User: An arginine on a helix of my target, a DUF424 domain-containing protein from Euryarchaeota, meets both CDR3 loops of an antibody Fv. What surrounds it?

The target sequence: MYLKIHNIPGQGSILAACDAELMGKTLTSPLCDVEIDPSFYGDTRATEEELLAALADVCSANLMGKRVCDIAIKAGLLEIESCLLIEGVPHAQIYGV

The starting Fv: VH: EVQLVQSGAEVKKPGSSVKVSCKASGGNFRKLAISWVRQAPGQGLEWMGAIFLPWDSINYAQKFQGRVTITADESTSTAYMELSSLRSEDTAVYYCARGIVSSGGLDYWGQGTLVTVSS VL: NFMLTQPHSVSESPGKTVTISCTRSSGSIGYTGVQWYQQRPGSAPTTVIYENNKRPSGVPDRFSGSIDSSSNSASLTISGLKTEDEADYYCQSLDDIINVVIFGGGTKLTVL

The predicted pose of the binder on its target:
């Protein structure tokens, strides 16, 4: 998977993480196109342990993909029903992590 | 703790299909990932595919793409693997196992189902 | 996708230590975790190591897993070998680019 921590003035830290298979793809929904871009999700590969550590350190998280979402679900940080499917790919926003 | 119980042994003719069942108990079926792995006599383990039930996400190994169909029935907590156009090379023990999506690990295995393909 | 290469067989005497290697052909070993399975004849595989170096409940601490990034390999180490350890051993990892499970070819352990 990929992850990146964004430190945004006035908003705290935001984790962006995505499944490795999604990098560089564009997913289309009825509302908008979602581009999986390394400037937002990072360009450095990460492990499950690194994702869990980052989730503990951030104010919010943007998760894209079944693998990153399942890790958060197993950790009790995300309910499966809170995921939005975009071309069958689960996406989640987690606030107050 | 998840337990996986598979259907019984089958003898099939070349060109037919087989459908193996895998009944799960002891957990929340809707949250499972179920992998299918086969082992020909005297050979190693060969991953065939998996279903991730939370999103109905299915992946197949390229070798089996087009011949394997993985399905599930939530009302019976049962996963299925169907292999079509059987050949003698498909003679194997077929396992289901609970998968861990993050690592691809298989932590609970069914007992195996022997499928024999003979003319 | 990548391959996992294991020796075809290894053998060692009771009470000794054996190491079974698992070499990954491309991409970094251990990135998605390496699992090790034990399979006795006529039985389903069972996990002895998961996520590189973790033991399931009930697996003796004489089983250990490690990663060597310089050789791009994983190792299963079994110390204090017992005759009951005679089995086939498989390493396994996930190709998370294409979401497929990759097994090594298996290693037959003989305890003489």
């Amino acid at each position: 998977m990929y992850l990146k921590i964004h430190n945004i003035p006035g908003q705290g830290s935001i984790l962006a993480a995505c499944d490795a298979e999604l990098m560089g793809k564009t997913l289309t929904s009825p509302l908008c196109d979602v581009e999986i871009d390394p400037s937002f999700y990072g360009d450095t590969r990460a492990t499950e342990e690194e994702l869990l550590a980052a989730l503990a350190d951030v104010c919010s998280a943007n998760l894209m993909g079944k693998r990153v979402c399942d890790i958060a679900i197993k950790a009790g940080l995300l309910e499966i029903e809170s995921c939005l499917l975009i071309e069958g790919v689960p996406h989640a926003q987690i606030y107050g992590v | 703790e998840v337990q996986l119980v598979q259907s019984g042994a089958e003898v099939k003719k070349p060109g037919s299909s087989v459908k193996v069942s895998c009944k799960a108990s002891g957990g929340n079926f809707r949250k499972l990932a179920i992998s299918w792995v086969r082992q020909a006599p005297g050979q190693g383990l060969e991953w065939m595919g998996a279903i991730f039930l939370p999103w109905d996400s299915i992946n197949y190994a390229q070798k089996f793409q087009g011949r394997v169909t993985i399905t599930a029935d939530e009302s019976t907590s049962t996963a299925y693997m169907e292999l079509s156009s059987l050949r003698s090379e498909d003679t194997a023990v077929y396992y289901c196992a609970r998968g861990i999506v993050s690592s691809g690990g298989l932590d609970y295995w069914g007992q195996g189902t022997l499928v024999t393909v003979s003319s | 996708n990548f391959m996992l290469t294991q020796p075809h067989s290894v053998s060692e005497s009771p009470g000794k230590t054996v190491t079974i290697s698992c070499t990954r052909s491309s991409g970094s070993i251990g990135y998605t975790g390496v699992q090790w399975y034990q399979q006795r004849p006529g039985s389903a595989p069972t996990t002895v190591i998961y996520e590189n170096n973790k033991r399931p409940s009930g697996v003796p601490d004489r089983f250990s897993g490690s990663i060597d990034s310089s050789s791009n390999s994983a190792s299963l180490t079994i110390s204090g070998l017992k005759t009951e350890d005679e089995a086939d051993y498989y390493c396994q990892s996930l190709d998370d680019i294409i979401n497929v499970v990759i097994f090594g070819g298996g290693t037959k352990l003989t305890v003489l």

Reply: That is target R67, which shares a helical face with K66, D70, I71 and K74. To one side, CDR-H2 covers a hydrophobic target patch including I80, L85 and P90. To the other, the light chain reaches target R45 and E21.

Binder residues are marked heavy or light, and numbering runs sequentially along each chain. The structures are computed, so every effect on binding is a prediction rather than a measurement. Each design is compared with the template, the best design so far.

User: What does light G30T do?

Reply: Predicted affinity rises sharply, and this design becomes the template. The glycine in CDR-L1 has no stable target contact, and threonine only grazes target T47. Elsewhere, salt bridges form from heavy K31 to target E81 and from light E51 to target K74, and heavy S102 gains a backbone hydrogen bond to target D70, while CDR-H2 loses some packing. Threonine may restrain the loop and shift how the Fv sits, since its own contact explains little.

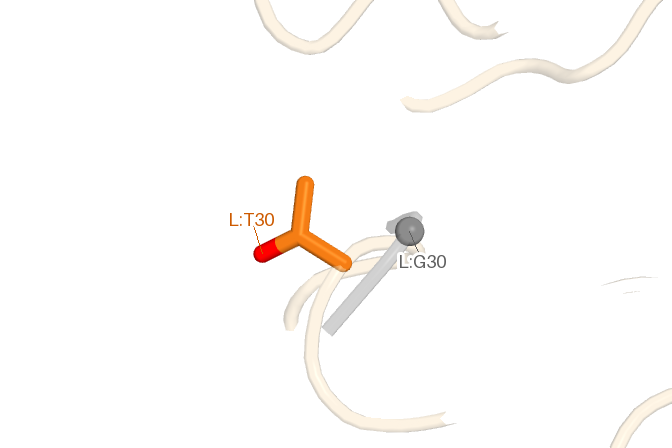
Light G30T, with the old residue in gray and the new in orange; target residues, blue in close-ups, are too distant to appear here. The close-ups each come from a single predicted structure, whose polar contacts are dashed; the description keeps to bonds found in a majority of the models.

User: And light D96R?

Reply: It comes out far behind in the prediction. The aspartate in CDR-L3 forms a salt bridge with target R45, whereas the arginine design cannot be placed reliably. A longer, positive side chain probably fits badly near target R45 and R67. The aspartate stays.

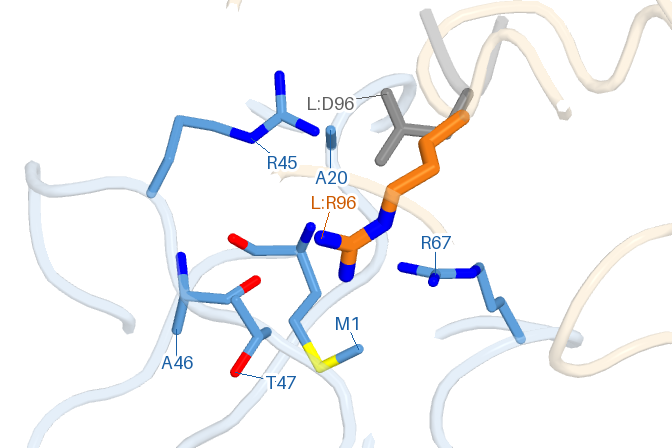
Light D96R laid onto the template's pose, with target M1, A20, R45, A46, T47 and R67.

User: How does heavy W55F fare?

Reply: The modelled interface deteriorates, so tryptophan is kept. From CDR-H2 it lies against target K66, I80, L85 and P90. Phenylalanine trades target I80 and L85 for C69 and C83, and the salt bridges to target E81 and K74 disappear, although hydrogen bonds to K66 form nearby. The larger ring seems to span this hydrophobic patch better.

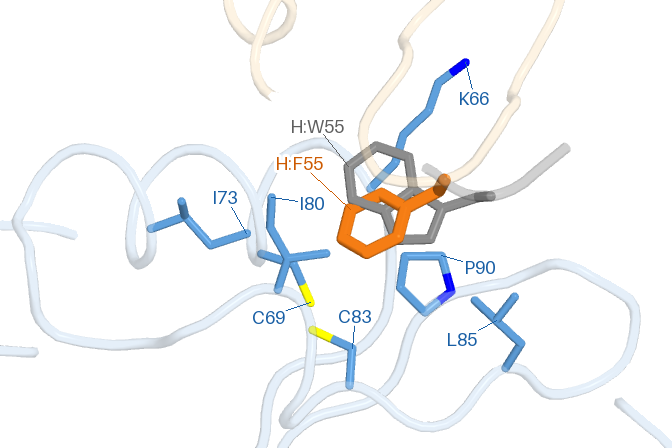
Heavy W55F among target K66, C69, I73, I80, C83, L85 and P90.

User: What about light Y31D?

Reply: The edit is predicted to be harmful and is dropped. The CDR-L1 tyrosine rests against target R45. Aspartate keeps that contact and adds a salt bridge, yet a broad ring alongside the arginine is apparently worth more, perhaps because a carboxylate must shed water to pair.

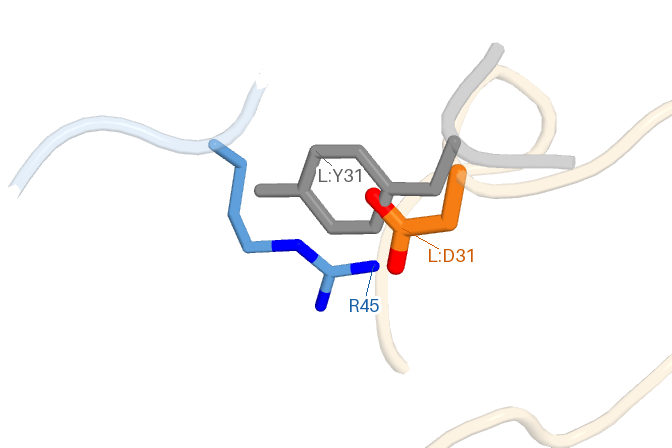
Light Y31D beside target R45.

User: What happens with light N99Y?

Reply: The modelled interface improves, and the edit joins light G30T in the template. Asparagine at this CDR-L3 position hydrogen-bonds to target E21. Tyrosine instead lies against target K66 and R67, whose long side chains offer a ring plenty of surface. That packing plausibly outweighs losing both the hydrogen bond and the contact of light I97 with target A20.

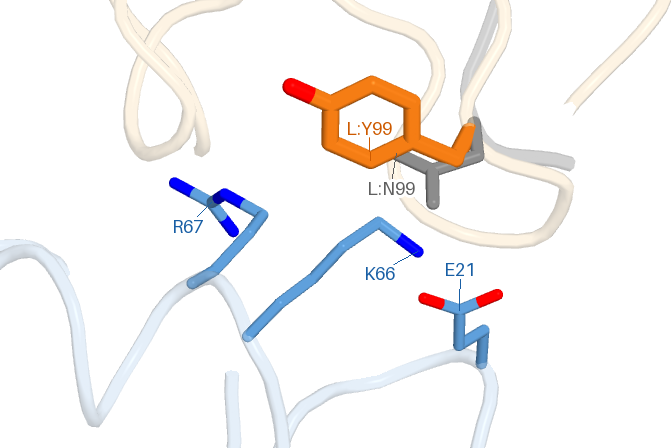
Light N99Y with target E21, K66 and R67.

User: And light T30G on this template?

Reply: Predicted affinity falls, so threonine remains. Returning to glycine removes the faint touch on target T47, while neighboring light Y31 gains hydrogen bonds to target R45 and the A46 backbone. Those gains do not explain a decline, but the result agrees with the idea that glycine leaves CDR-L1 too flexible.

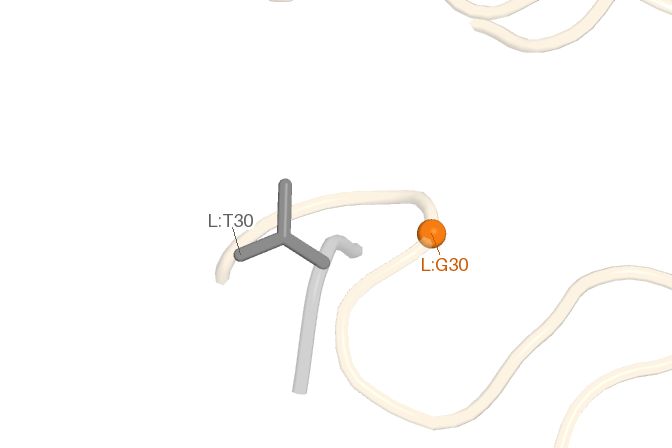
Light T30G, with no target residue near enough to be drawn.

User: What is the effect of heavy F52I?

Reply: It is predicted to be harmless, with no clear gain, and the template keeps phenylalanine. Either side chain sits against target K66 from CDR-H2. Extra packing appears elsewhere, at target I73, R67 and A20, without changing the outcome. A hydrophobic side chain seems sufficient here, with or without a ring.

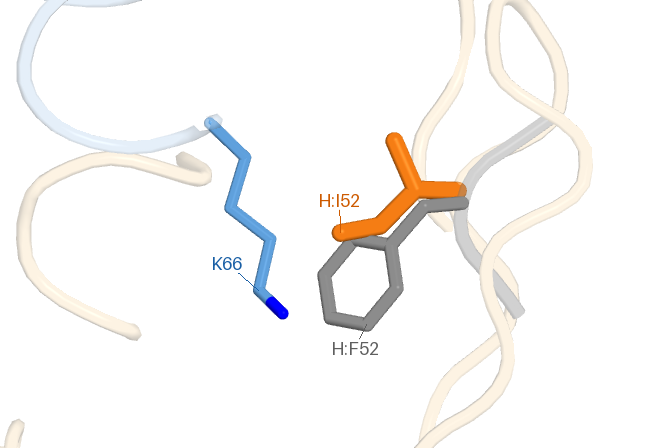
Heavy F52I next to target K66.

User: How about light D96Y?

Reply: Predicted affinity falls steeply, and the edit is discarded. In this template the aspartate forms salt bridges with target R45 and R67 and a hydrogen bond to the backbone of target M1. The tyrosine design has no dependable pose. A bulky neutral ring presumably cannot replace a small carboxylate between arginines.

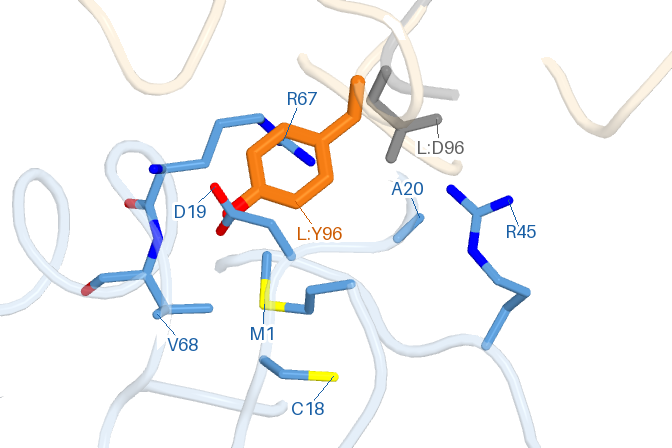
Light D96Y laid onto the template's pose, with target residues including M1, A20, R45 and R67.

User: And light D96R, now that light Y99 is present?

Reply: It again comes out far behind in the prediction and is not kept. The aspartate's links to target M1, R45 and R67 are given up, and no trustworthy arrangement takes their place. With both tyrosine and arginine disfavored, the position likely needs negative charge, small size or both.

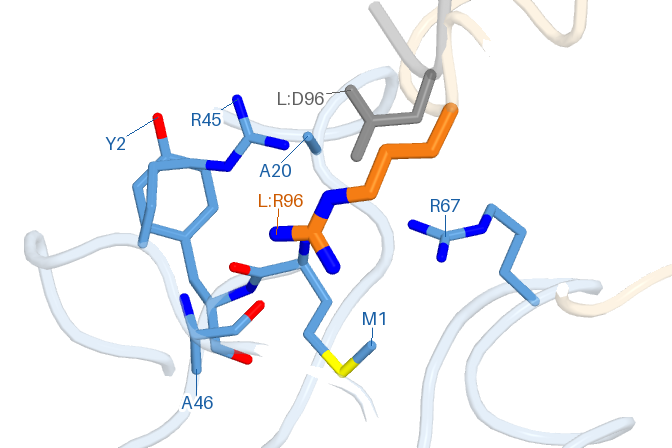
Light D96R laid onto the template's pose, with target M1, Y2, A20, R45, A46 and R67.

User: What does heavy V101N do?

Reply: It is predicted to be very harmful, so valine stays. That CDR-H3 side chain nestles against target K66 and D70 on the helix. The asparagine design yields no reliable complex to inspect, but burying a polar amide without suitable hydrogen-bond partners is a plausible cost.

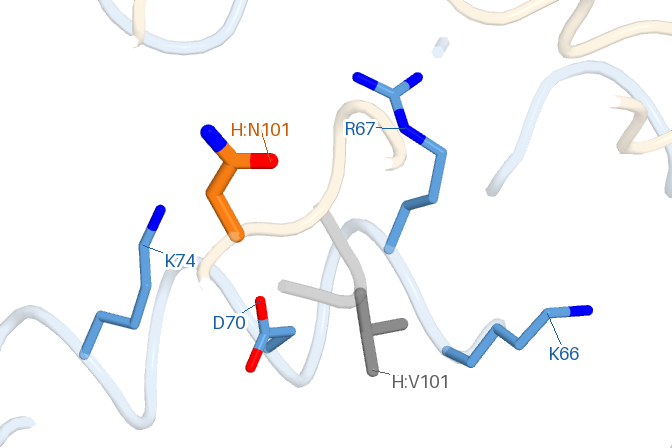
Heavy V101N laid onto the template's pose, with target K66, R67, D70 and K74.

User: What about heavy N59D?

Reply: This design comes out ahead in the prediction and becomes the template. The CDR-H2 asparagine only brushes target K66, while aspartate forms a salt bridge with it. The two side chains are nearly the same size, so the gain probably comes from adding a complementary charge without sacrificing packing.

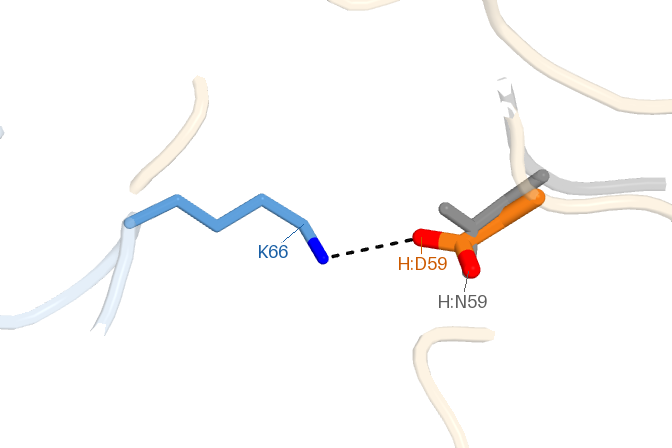
Heavy N59D beside target K66.

User: How does light E51D compare?

Reply: Predicted affinity is about level, and glutamate is retained. In CDR-L2 it forms a salt bridge with target K74 while lying near the like charge of target E48. The shorter aspartate loses the bridge and remains near that acid, which suggests this particular bridge contributes little overall.

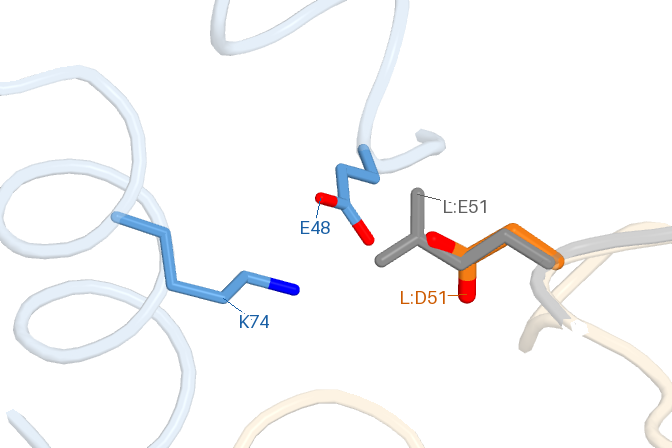
Light E51D with target E48 and K74.

User: And light L94K?

Reply: The modelled interface deteriorates severely, and leucine stays. It presses against target R67 from CDR-L3, whereas the lysine design finds no convincing placement. The likely trouble is a positive charge set against the arginine where a nonpolar surface had been.

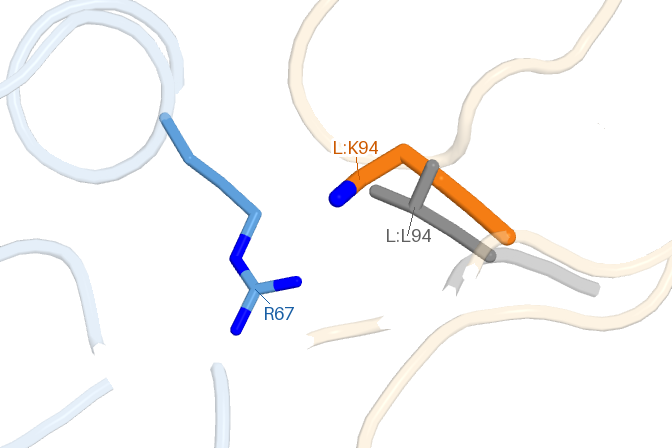
Light L94K next to target R67.

User: What happens with heavy F52E?

Reply: It comes out behind in the prediction and is left out. Like phenylalanine, glutamate lies against target K66, and it adds a salt bridge, but light D96 loses a backbone hydrogen bond with target E21. Since isoleucine is tolerated here, nonpolar character may be what matters. Heavy D59 also already pairs with that lysine, so another acid may have little to offer.

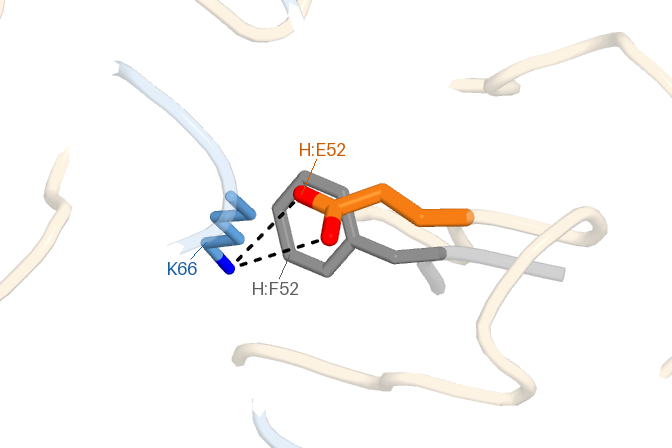
Heavy F52E beside target K66.

User: How does heavy V101E fare?

Reply: Predicted affinity falls a long way, leaving the template unchanged. Valine touches target K66 and D70, but glutamate keeps only the lysine contact. Heavy S102 loses a hydrogen bond and packing with target D70, and heavy K31 loses its bridge to target E81. Repulsion from target D70 may contribute, though the result with neutral asparagine points to a broader intolerance of polar groups here.

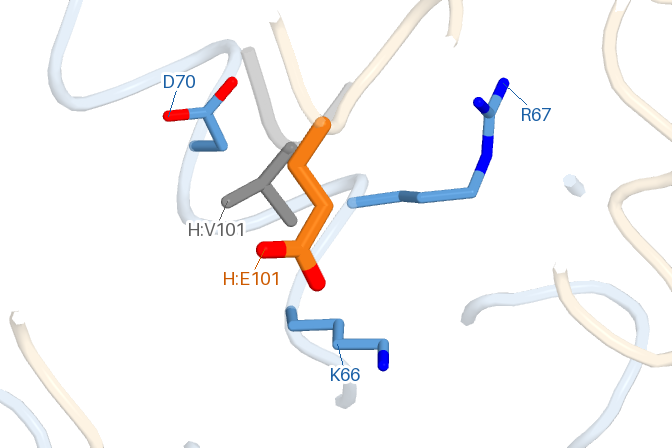
Heavy V101E with target K66, R67 and D70.

User: What about light Y99D?

Reply: The modelled interface deteriorates, so tyrosine is kept. Aspartate replaces the ring's packing against target K66 and R67 with salt bridges, but it also sits against the negative target E21, and light D96 loses its packing with target R67. Repulsion and lost surface contact together probably cost more than the bridges return.

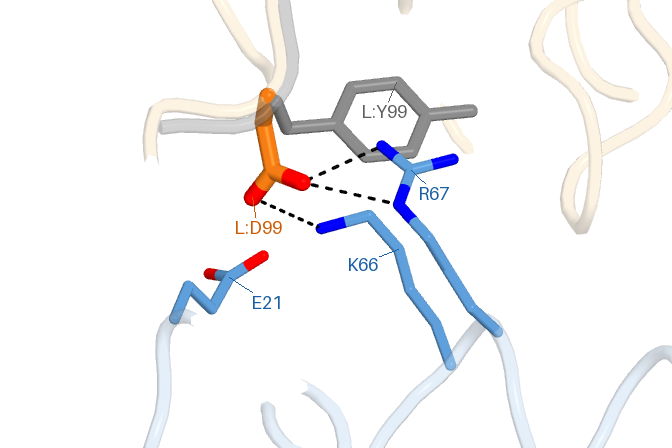
Light Y99D among target E21, K66 and R67.

User: And light T30E?

Reply: It is predicted to be harmless but no real help, and threonine stays. Both residues merely skim target T47, and added packing by light Y31 and heavy W55 makes no evident difference. That such different side chains perform alike suggests the benefit at this position comes from replacing glycine.

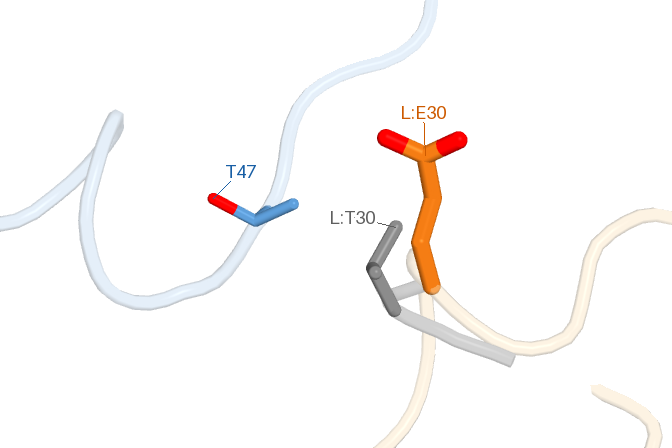
Light T30E near target T47.

User: Which design is best overall?

Reply: The one carrying light G30T + light N99Y + heavy N59D. It comes out far ahead of the start in the prediction, and its interface is modelled with confidence.

Its sequence: VH: EVQLVQSGAEVKKPGSSVKVSCKASGGNFRKLAISWVRQAPGQGLEWMGAIFLPWDSIDYAQKFQGRVTITADESTSTAYMELSSLRSEDTAVYYCARGIVSSGGLDYWGQGTLVTVSS VL: NFMLTQPHSVSESPGKTVTISCTRSSGSITYTGVQWYQQRPGSAPTTVIYENNKRPSGVPDRFSGSIDSSSNSASLTISGLKTEDEADYYCQSLDDIIYVVIFGGGTKLTVL

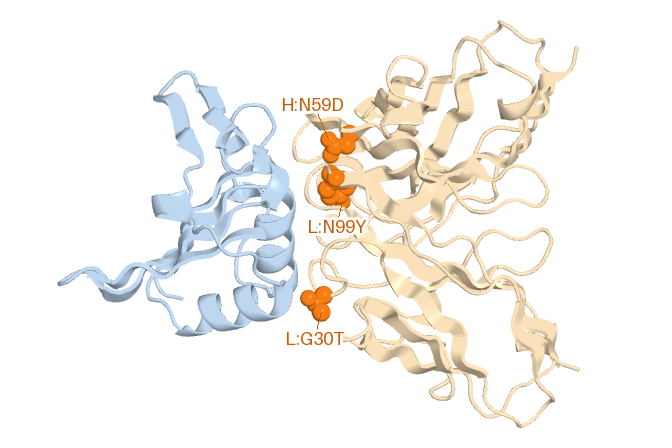
The whole final complex, with the target in pale blue, the binder in pale orange and the side chains of light G30T + light N99Y + heavy N59D as orange spheres.

User: So what does this target want from a binder?

Reply: The predictions favor nonpolar packing along target K66 and R67, with acids at particular spots around them. The most sensitive positions are light 96, best as aspartate near target R45 and R67; light 94, as leucine against target R67; and heavy 101, as valine against target K66 and D70.

Around that core, they favor tryptophan at heavy 55 over target L85 and P90, tyrosine at light 31 and light 99 against the basic side chains, and a hydrophobic residue at heavy 52. Aspartate suits heavy 59, where it pairs with target K66, and light 30 accepts threonine or glutamate.

They argue against glycine at light 30, a smaller ring at heavy 55, positive charge at light 94 or 96, bulk at light 96, and polar side chains at heavy 101. They also warn against trading a well-seated ring for a salt bridge: at light 31, light 99 and heavy 52, the bridge forms and predicted affinity still falls.